User: The target is a reverse transcriptase zinc-binding domain-containing protein from Paniceae: MRPDDLCPFCSEQEGCSHLFISCPRTKSFWASLSIDFSVMTHVHDIEQLWIANPFLEPNQRMRTTVLTCVLWNICKCRNAKVFRGEDETNAQISRRCYDDLRLWSHRCFSSSAKDKLIEWSSFFS

The starting antibody Fv, numbered sequentially along its heavy (HC) and light (LC) chains, is: VH: EVQLVESGGGLVQPGGSLRLSCAASGFTFSDSAMNWVRQAPGKGLEWVSWIGRFGLDKYYADSVKGRFTISRDNAKNSLSLQMNSLRDEDTAVYYCARTIGRGFKLGMDVWGQGTTVTVSS VL: DIQMTQSPSSVSASVGDRVTITCRASQGIYNGLAWYQQKPGKAPKFLIYAASTLASGVPSRFSGSGSGTDFTLTISSLQPEDFATYYCLQLYRFLATFGGGTKVEIK

Backbone model:
Amino acid sequence: MRPDDLCPFCSEQEGCSHLFISCPRTKSFWASLSIDFSVMTHVHDIEQLWIANPFLEPNQRMRTTVLTCVLWNICKCRNAKVFRGEDETNAQISRRCYDDLRLWSHRCFSSSAKDKLIEWSSFFS
Amino acid sequence: EVQLVESGGGLVQPGGSLRLSCAASGFTFSDSAMNWVRQAPGKGLEWVSWIGRFGLDKYYADSVKGRFTISRDNAKNSLSLQMNSLRDEDTAVYYCARTIGRGFKLGMDVWGQGTTVTVSS
Amino acid sequence: DIQMTQSPSSVSASVGDRVTITCRASQGIYNGLAWYQQKPGKAPKFLIYAASTLASGVPSRFSGSGSGTDFTLTISSLQPEDFATYYCLQLYRFLATFGGGTKVEIK
């Protein structure tokens, strides 16, 4: 029986807030982006992360898009560990964020939104 | 200990080509974005090009776009600048420089000593 | 492209003087600005990043301030080794841009 309720990286109980915020593996990835939640007041759970979104972007839709990209790719990193036994590096997660934002930019109708996505993809480069 | 060493500079005629190299040591090259910066005799610094750590994301100053190509080989810890269709105004000392910081770029903290390119008839 | 206007182009000063150099960005760059010192025949030396943070080993007489479009490098008490050319660099966008430079000369 697979322990679906345990974190695949540290064996603490897995929940959204653990996976995205408090897991040591995930903290390592955030640190590789120069993001440290210990200096972001009151970021203890996933709800607070969405409110206090660490990315410096004045357009709220774009800011949400960037955070979504990162959280999605943290999920993929977790699934690579659980289902394929793969230990992805921080660079591999960042590369996938880069690739995803570039892919999403080709689907934009607005040239300004496309340019902003391309710019944000370079954040991960 | 962290070191960048440029090479490949020289004298070339207008319209010619030259390939610059930058050898990196003392740090994990594949973790850093890299720059080329040039300085014409008696002039200020001019940023030329930037390449991301994966070798995919590349940006160029308008003055060199379409003529220069930045590339890197992470297995060999080397950065390159292919310069085609050279002009008199490309005469400069060329520096490679390491980008410090992820996400928002913080600066160019390590510089080589430069290699001189002279474009002259 | 973001243009960086650096002023003055030169300043004559004596040892002990307070020297102030400014850079103005053509559009907002938050704190995405660095300062460099360059002596003749040498590569630039990294002084300040994020507008106000001193790089490792830089003397405390150097300070940076500003955000948005207007930025200042200050040398509180000029020393003989500080006679050099100073450049600002915007790094907010990947099309990085240096200012035109400020030569600090002995009076």

Advisor: All structures and outcomes discussed here are computed predictions, not measurements.

User: How's binding affected by HC Arg53Lys + Tyr59Asn + Gly103Asn + Phe104Ser?

Advisor: Very negatively, the prediction says, so the start remains the working design. There, HC Arg53 hydrogen-bonds to target Ser94 and the Phe124 backbone, HC Tyr59 bonds to target Ser122, and HC Phe104 rests on target Leu56. Shorter side chains may miss these partners, but the variant cannot be placed reliably.

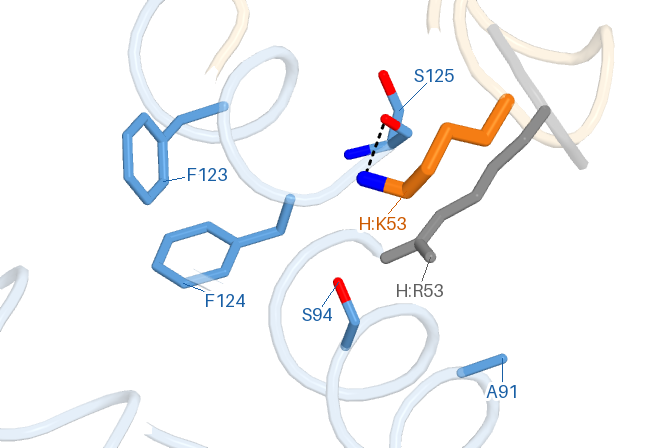
HC Arg53Lys is shown with the old side chain gray, the new one orange, and target residues including Ser94, Phe124 and Ser125 blue. Each close-up shows one of several predicted models, with close polar atoms joined by dashes; the text follows the consensus of the predictions, so the two can differ.

User: Does the antibody bind better with HC Asp57Leu + Arg102Tyr + Gly103Asp + Phe104Leu?

Advisor: No, it is predicted to bind far worse, and nothing is kept. HC Asp57 forms a salt bridge with target Arg102 and a hydrogen bond with target Ser122. A leucine side chain can make neither, though four mutations and an uncertain pose leave the cause open.

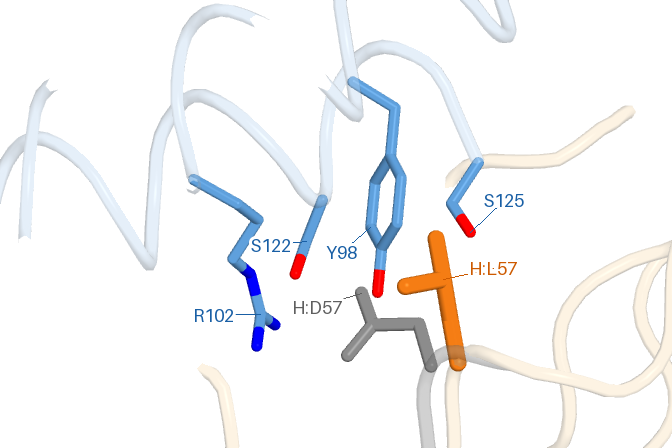
HC Asp57Leu is overlaid on the earlier pose beside target Tyr98, Arg102 and Ser122.

User: Does HC Ala33Pro + Phe54Leu + Leu106Tyr + LC Phe94His make the association less stable?

Advisor: No, the modelled association becomes more stable, and this is now the working design. The pose shifts, and the backbones of HC residues 54 to 56 all hydrogen-bond to that of target Ser125. Perhaps the smaller HC Leu54, now against target Ala91, lets the loop settle. HC Tyr106 reaches target Leu56 as HC Phe104 leaves it, and LC residue 94 moves from target Ser122 to Glu119. HC Pro33 makes no lasting contact.

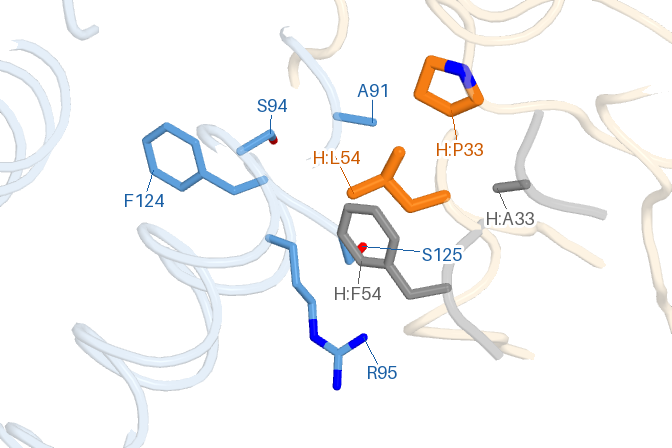
HC Phe54Leu + Ala33Pro appear with target Ala91, Arg95 and Ser125.

User: Tighter or looser binding after HC Arg53Tyr + Leu56Trp?

Advisor: Much looser, by prediction, so both are dropped. HC Arg53 bonds to target Ser94, while HC Leu56 lies against target Arg95, Tyr98 and Ser125. Bulky rings might crowd this loop, but there is no dependable structure to confirm it.

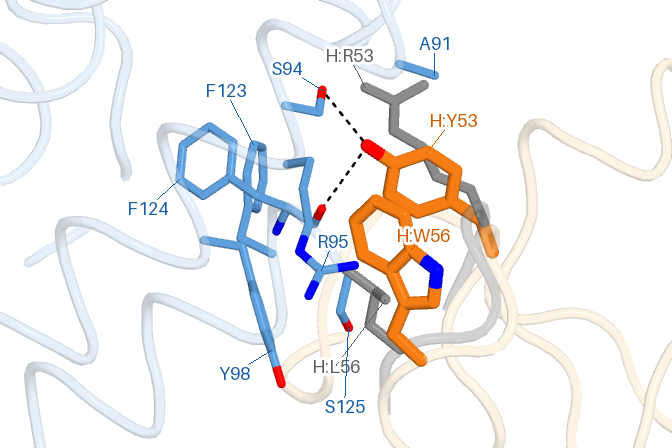
HC Arg53Tyr + Leu56Trp are drawn with target Ser94, Arg95, Tyr98 and Ser125.

User: If HC Asp57Tyr + LC Tyr30Ala were built, would it beat the working design?

Advisor: Probably not; it is expected to fall far short and is set aside. No trustworthy pose emerges. Tyrosine cannot replace HC Asp57's charge opposite target Arg102, and alanine removes the LC Tyr30 ring near target Pro58. Either loss could matter.

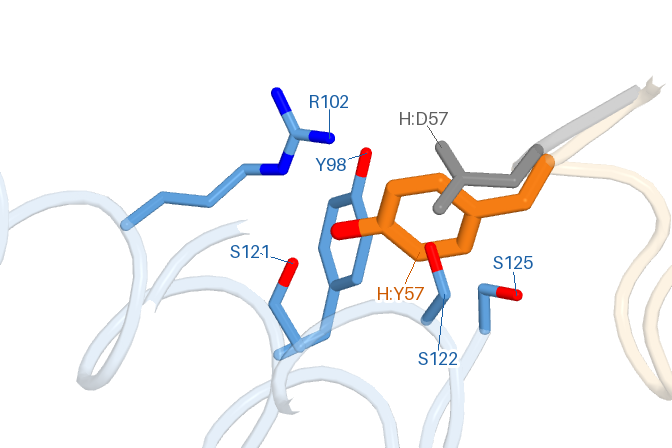
HC Asp57Tyr is superimposed on the earlier pose with target Tyr98, Arg102 and Ser122.

User: Is binding lost with HC Gly52Leu + LC Arg93Asp?

Advisor: Yes, predicted binding declines sharply, and the working design stands. LC Arg93 forms a salt bridge with target Glu119, which aspartate could repel. HC Gly52 grazes target Ser125, where leucine may lack room. Both ideas are inferences, since the variant's placement is unresolved.

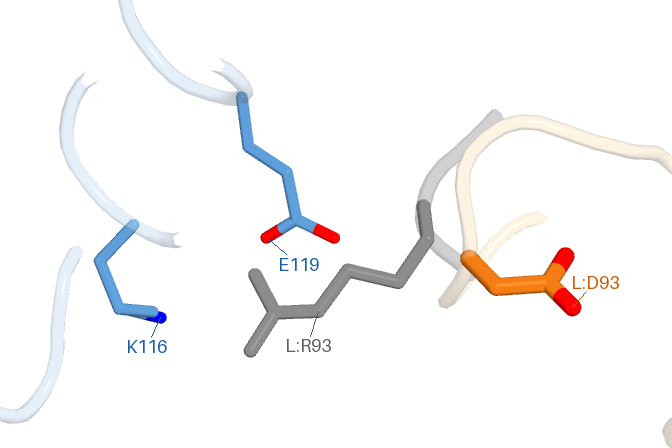
LC Arg93Asp is laid onto the earlier pose beside target Lys116 and Glu119.

User: How's binding affected by HC Arg102Ile + LC Arg93Lys?

Advisor: Positively, in the prediction, and both carry forward. HC Arg102 leans on target Phe123, whereas isoleucine settles against target Pro54, Phe55 and Leu56, a nonpolar patch that plausibly suits it. LC Lys93 gives up the salt bridge to target Glu119 but also avoids a close like charge, target Lys116. LC His94 gains a hydrogen bond to the target's Glu119 backbone.

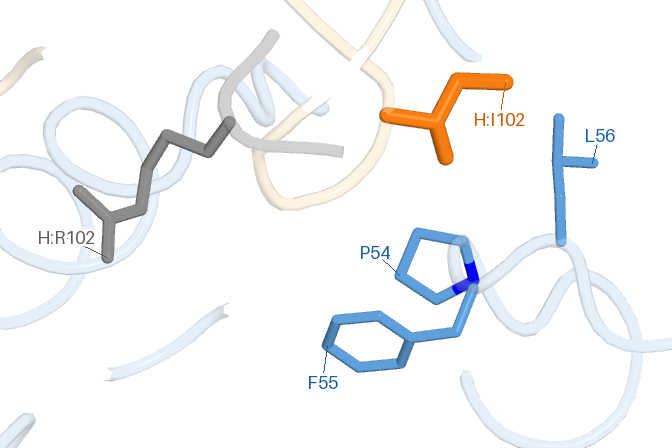
HC Arg102Ile is shown with target Pro54, Phe55 and Leu56, the old binder laid onto the new pose.

User: Does the antibody bind better with HC Asp31Ser + Leu56Thr?

Advisor: No, computed binding is far worse, so neither stays. HC Ser31 and Thr56 add hydrogen bonds to the target backbone at Ser32 and Ser125, respectively. However, threonine loses leucine's packing against target Arg95 and Tyr98, and HC Leu54 also leaves that arginine. The new bonds apparently cannot repay the lost packing.

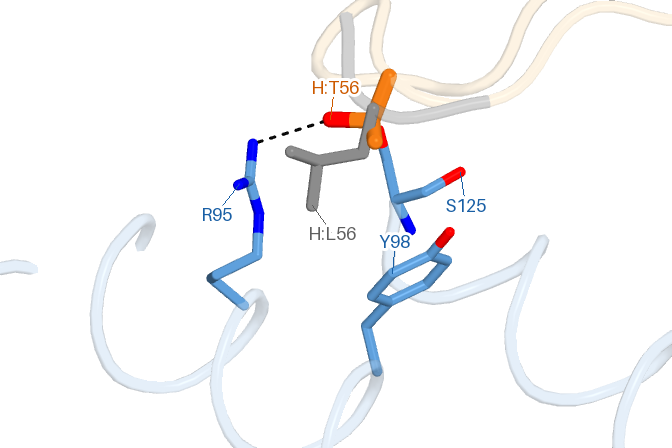
HC Leu56Thr is drawn with target Arg95, Tyr98 and Ser125.

User: Does LC Asn31Gln + Ala96Phe make the association less stable?

Advisor: No, it is predicted to be more stable, and both join the working design. Neither position steadily touches the target before or after, so direct contacts don't explain this. Elsewhere, HC Ile102 gains target Trp120 and Phe123, while HC Arg53 trades hydrogen bonds with target Ser32 and Ser94 for one to the Phe123 backbone. The effect may be indirect.

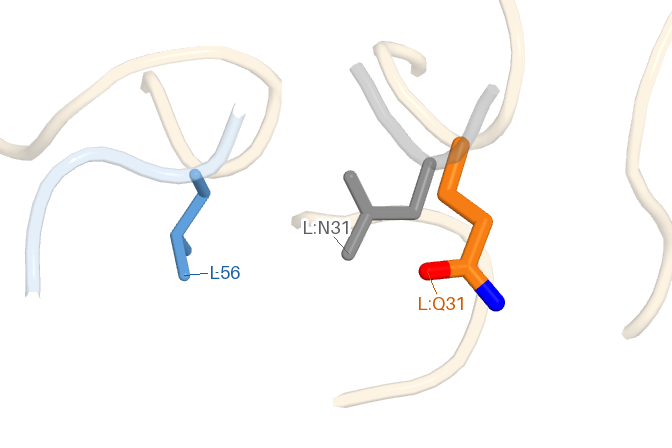
LC Asn31Gln appears with target Leu56.

User: Tighter or looser after HC Leu56Ile + Ile102Arg?

Advisor: Much looser, as modelled, so the pair is discarded. HC Ile56 keeps leucine's partners. HC residue 102, however, exchanges packing against target Ile35, Phe55, Trp120 and Phe123 for a hydrogen bond to the target's Pro54 backbone. HC Phe104 and Lys105 also leave target Leu56. This suggests a charged side chain suits the hydrophobic patch poorly, although it isn't tested alone.

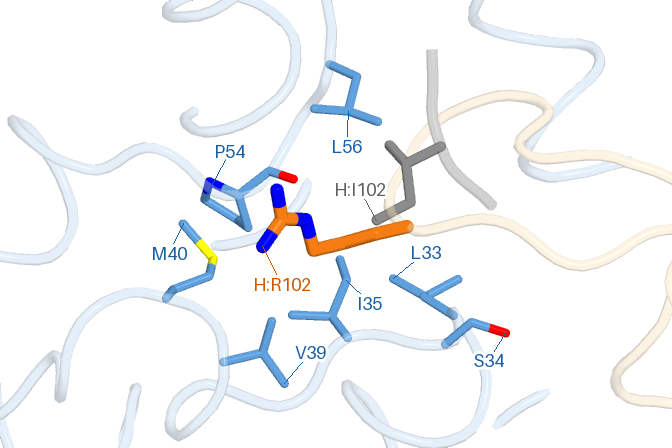
HC Ile102Arg is shown with target Ile35, Pro54 and Leu56.

User: Assuming HC Asp31Leu + Tyr106Phe were built, would it beat the working design?

Advisor: Probably not; predicted binding falls far short, and neither is adopted. HC residue 31 still touches target Ser32, but HC residue 106, without its hydroxyl, moves from target Phe123 to Leu56. HC Ile102 loses target Trp120, and LC His94 loses a hydrogen bond to target Glu119. The cost may lie in these rearrangements.

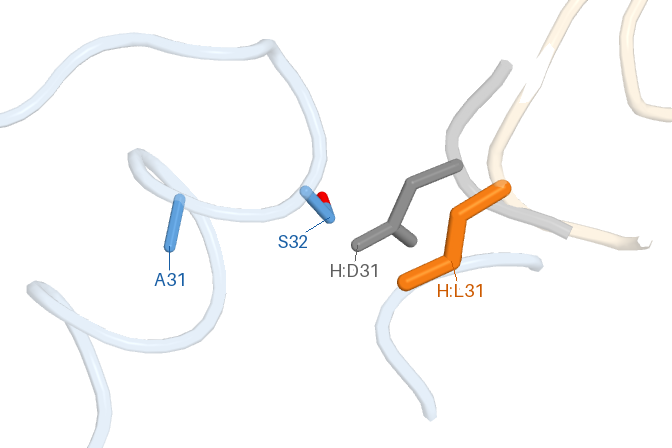
HC Asp31Leu is drawn beside target Ala31 and Ser32.

User: Is binding lost with HC Ile102Thr + Phe104Ile?

Advisor: Yes, computed binding drops steeply, leaving the working design unchanged. The pose shifts, and HC Thr102 retains only target Phe123 from isoleucine's hydrophobic cluster. HC Ile104 merely brushes target Leu56, where phenylalanine covers both it and Pro58. The smaller side chains probably bury too little nonpolar surface.

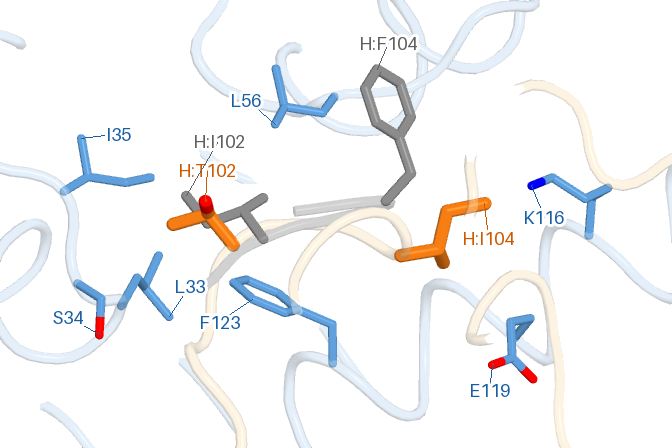
HC Ile102Thr + Phe104Ile appear with target Ile35, Leu56 and Phe123.

User: How's binding affected by HC Arg53Trp + LC His94Arg?

Advisor: Very negatively, by prediction, so neither is retained. HC Trp53 keeps the hydrogen bond to the target's Phe123 backbone, while its packing moves from that residue to target Ser94. LC Arg94 replaces a hydrogen bond to target Glu119 with a salt bridge. These reasonable-looking contacts don't explain the drop.

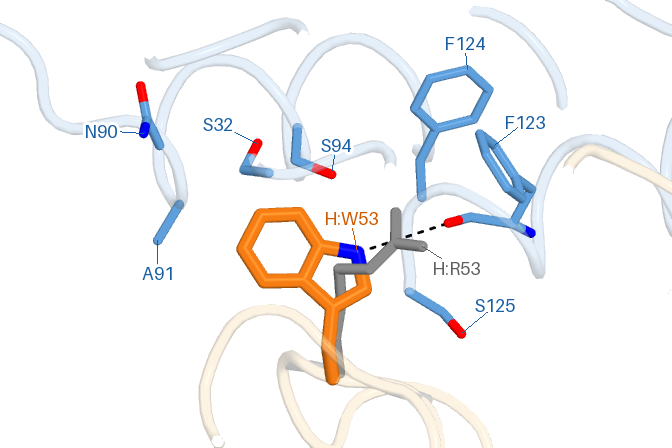
HC Arg53Trp is shown with target Ser32, Ser94 and Phe123.

User: Does the antibody bind better with HC Trp50Gln + Arg53Trp + Gly101Arg + Tyr106Phe?

Advisor: No, it is expected to bind far worse, and the working design holds. HC Trp50 rests on target Ser122, while HC Arg53, Gly101 and Tyr106 lie around target Phe123. Removing a ring at one site and adding bulk at the other could spoil the fit, but the pose is too uncertain to tell.

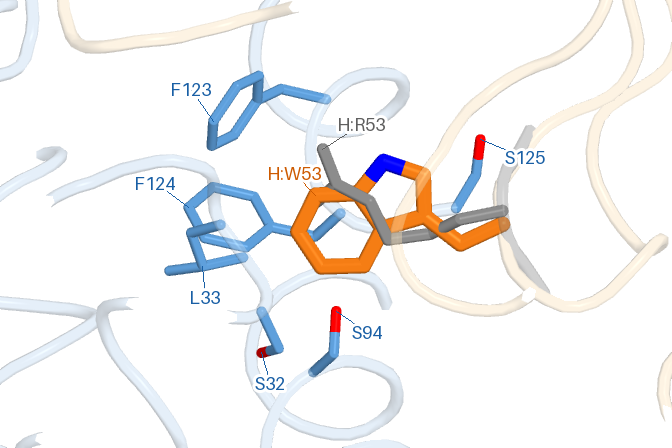
HC Arg53Trp is overlaid on the earlier pose with target Ser32, Ser94 and Phe123.

User: Which design is best overall?

Advisor: The one from round nine, predicted to bind far better than the start. It carries HC Ala33Pro + Phe54Leu + Arg102Ile + Leu106Tyr and LC Asn31Gln + Arg93Lys + Phe94His + Ala96Phe.

Its sequence is: VH: EVQLVESGGGLVQPGGSLRLSCAASGFTFSDSPMNWVRQAPGKGLEWVSWIGRLGLDKYYADSVKGRFTISRDNAKNSLSLQMNSLRDEDTAVYYCARTIGIGFKYGMDVWGQGTTVTVSS VL: DIQMTQSPSSVSASVGDRVTITCRASQGIYQGLAWYQQKPGKAPKFLIYAASTLASGVPSRFSGSGSGTDFTLTISSLQPEDFATYYCLQLYKHLFTFGGGTKVEIK

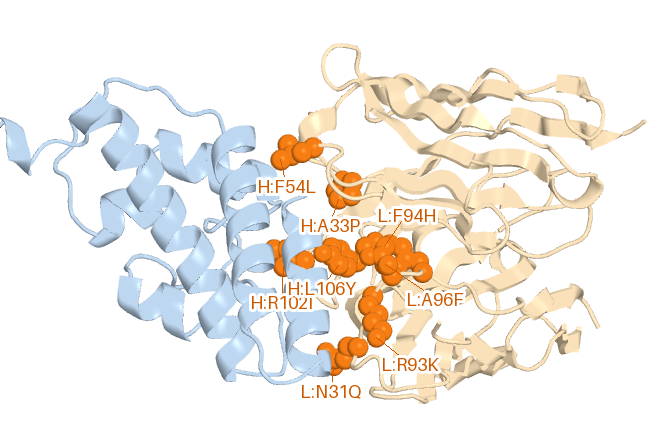
The final complex shows the target pale blue and the binder pale orange, with side chains that differ from the start as orange spheres.

User: What does this target want from a binder?

Advisor: Every round combines mutations, so individual preferences are inferred. The predictions favor an HC loop whose backbone at 54 to 56 hydrogen-bonds to target Ser125, with leucines at HC 54 and 56 against the target helix spanning Ala91 to Tyr98. Polar partners sit alongside: HC Asp57 for target Arg102, Tyr98 and Ser122, HC Tyr59 for target Ser122, and HC Arg53 for the target's Phe123 backbone.

They also favor hydrophobic coverage, with HC Ile102 against target Ile35, Phe55, Trp120 and Phe123, HC Phe104 over target Leu56 and Pro58, and HC Tyr106 on target Phe123. LC Lys93 and His94 suit the surroundings of target Glu119.

The predictions argue against removing the acid at HC 57, adding an acid at LC 93, placing bulky rings at HC 53, putting polar or charged side chains at HC 56 or 102, or shrinking HC Phe104. Extra hydrogen bonds appear to be a poor trade when they cost hydrophobic packing.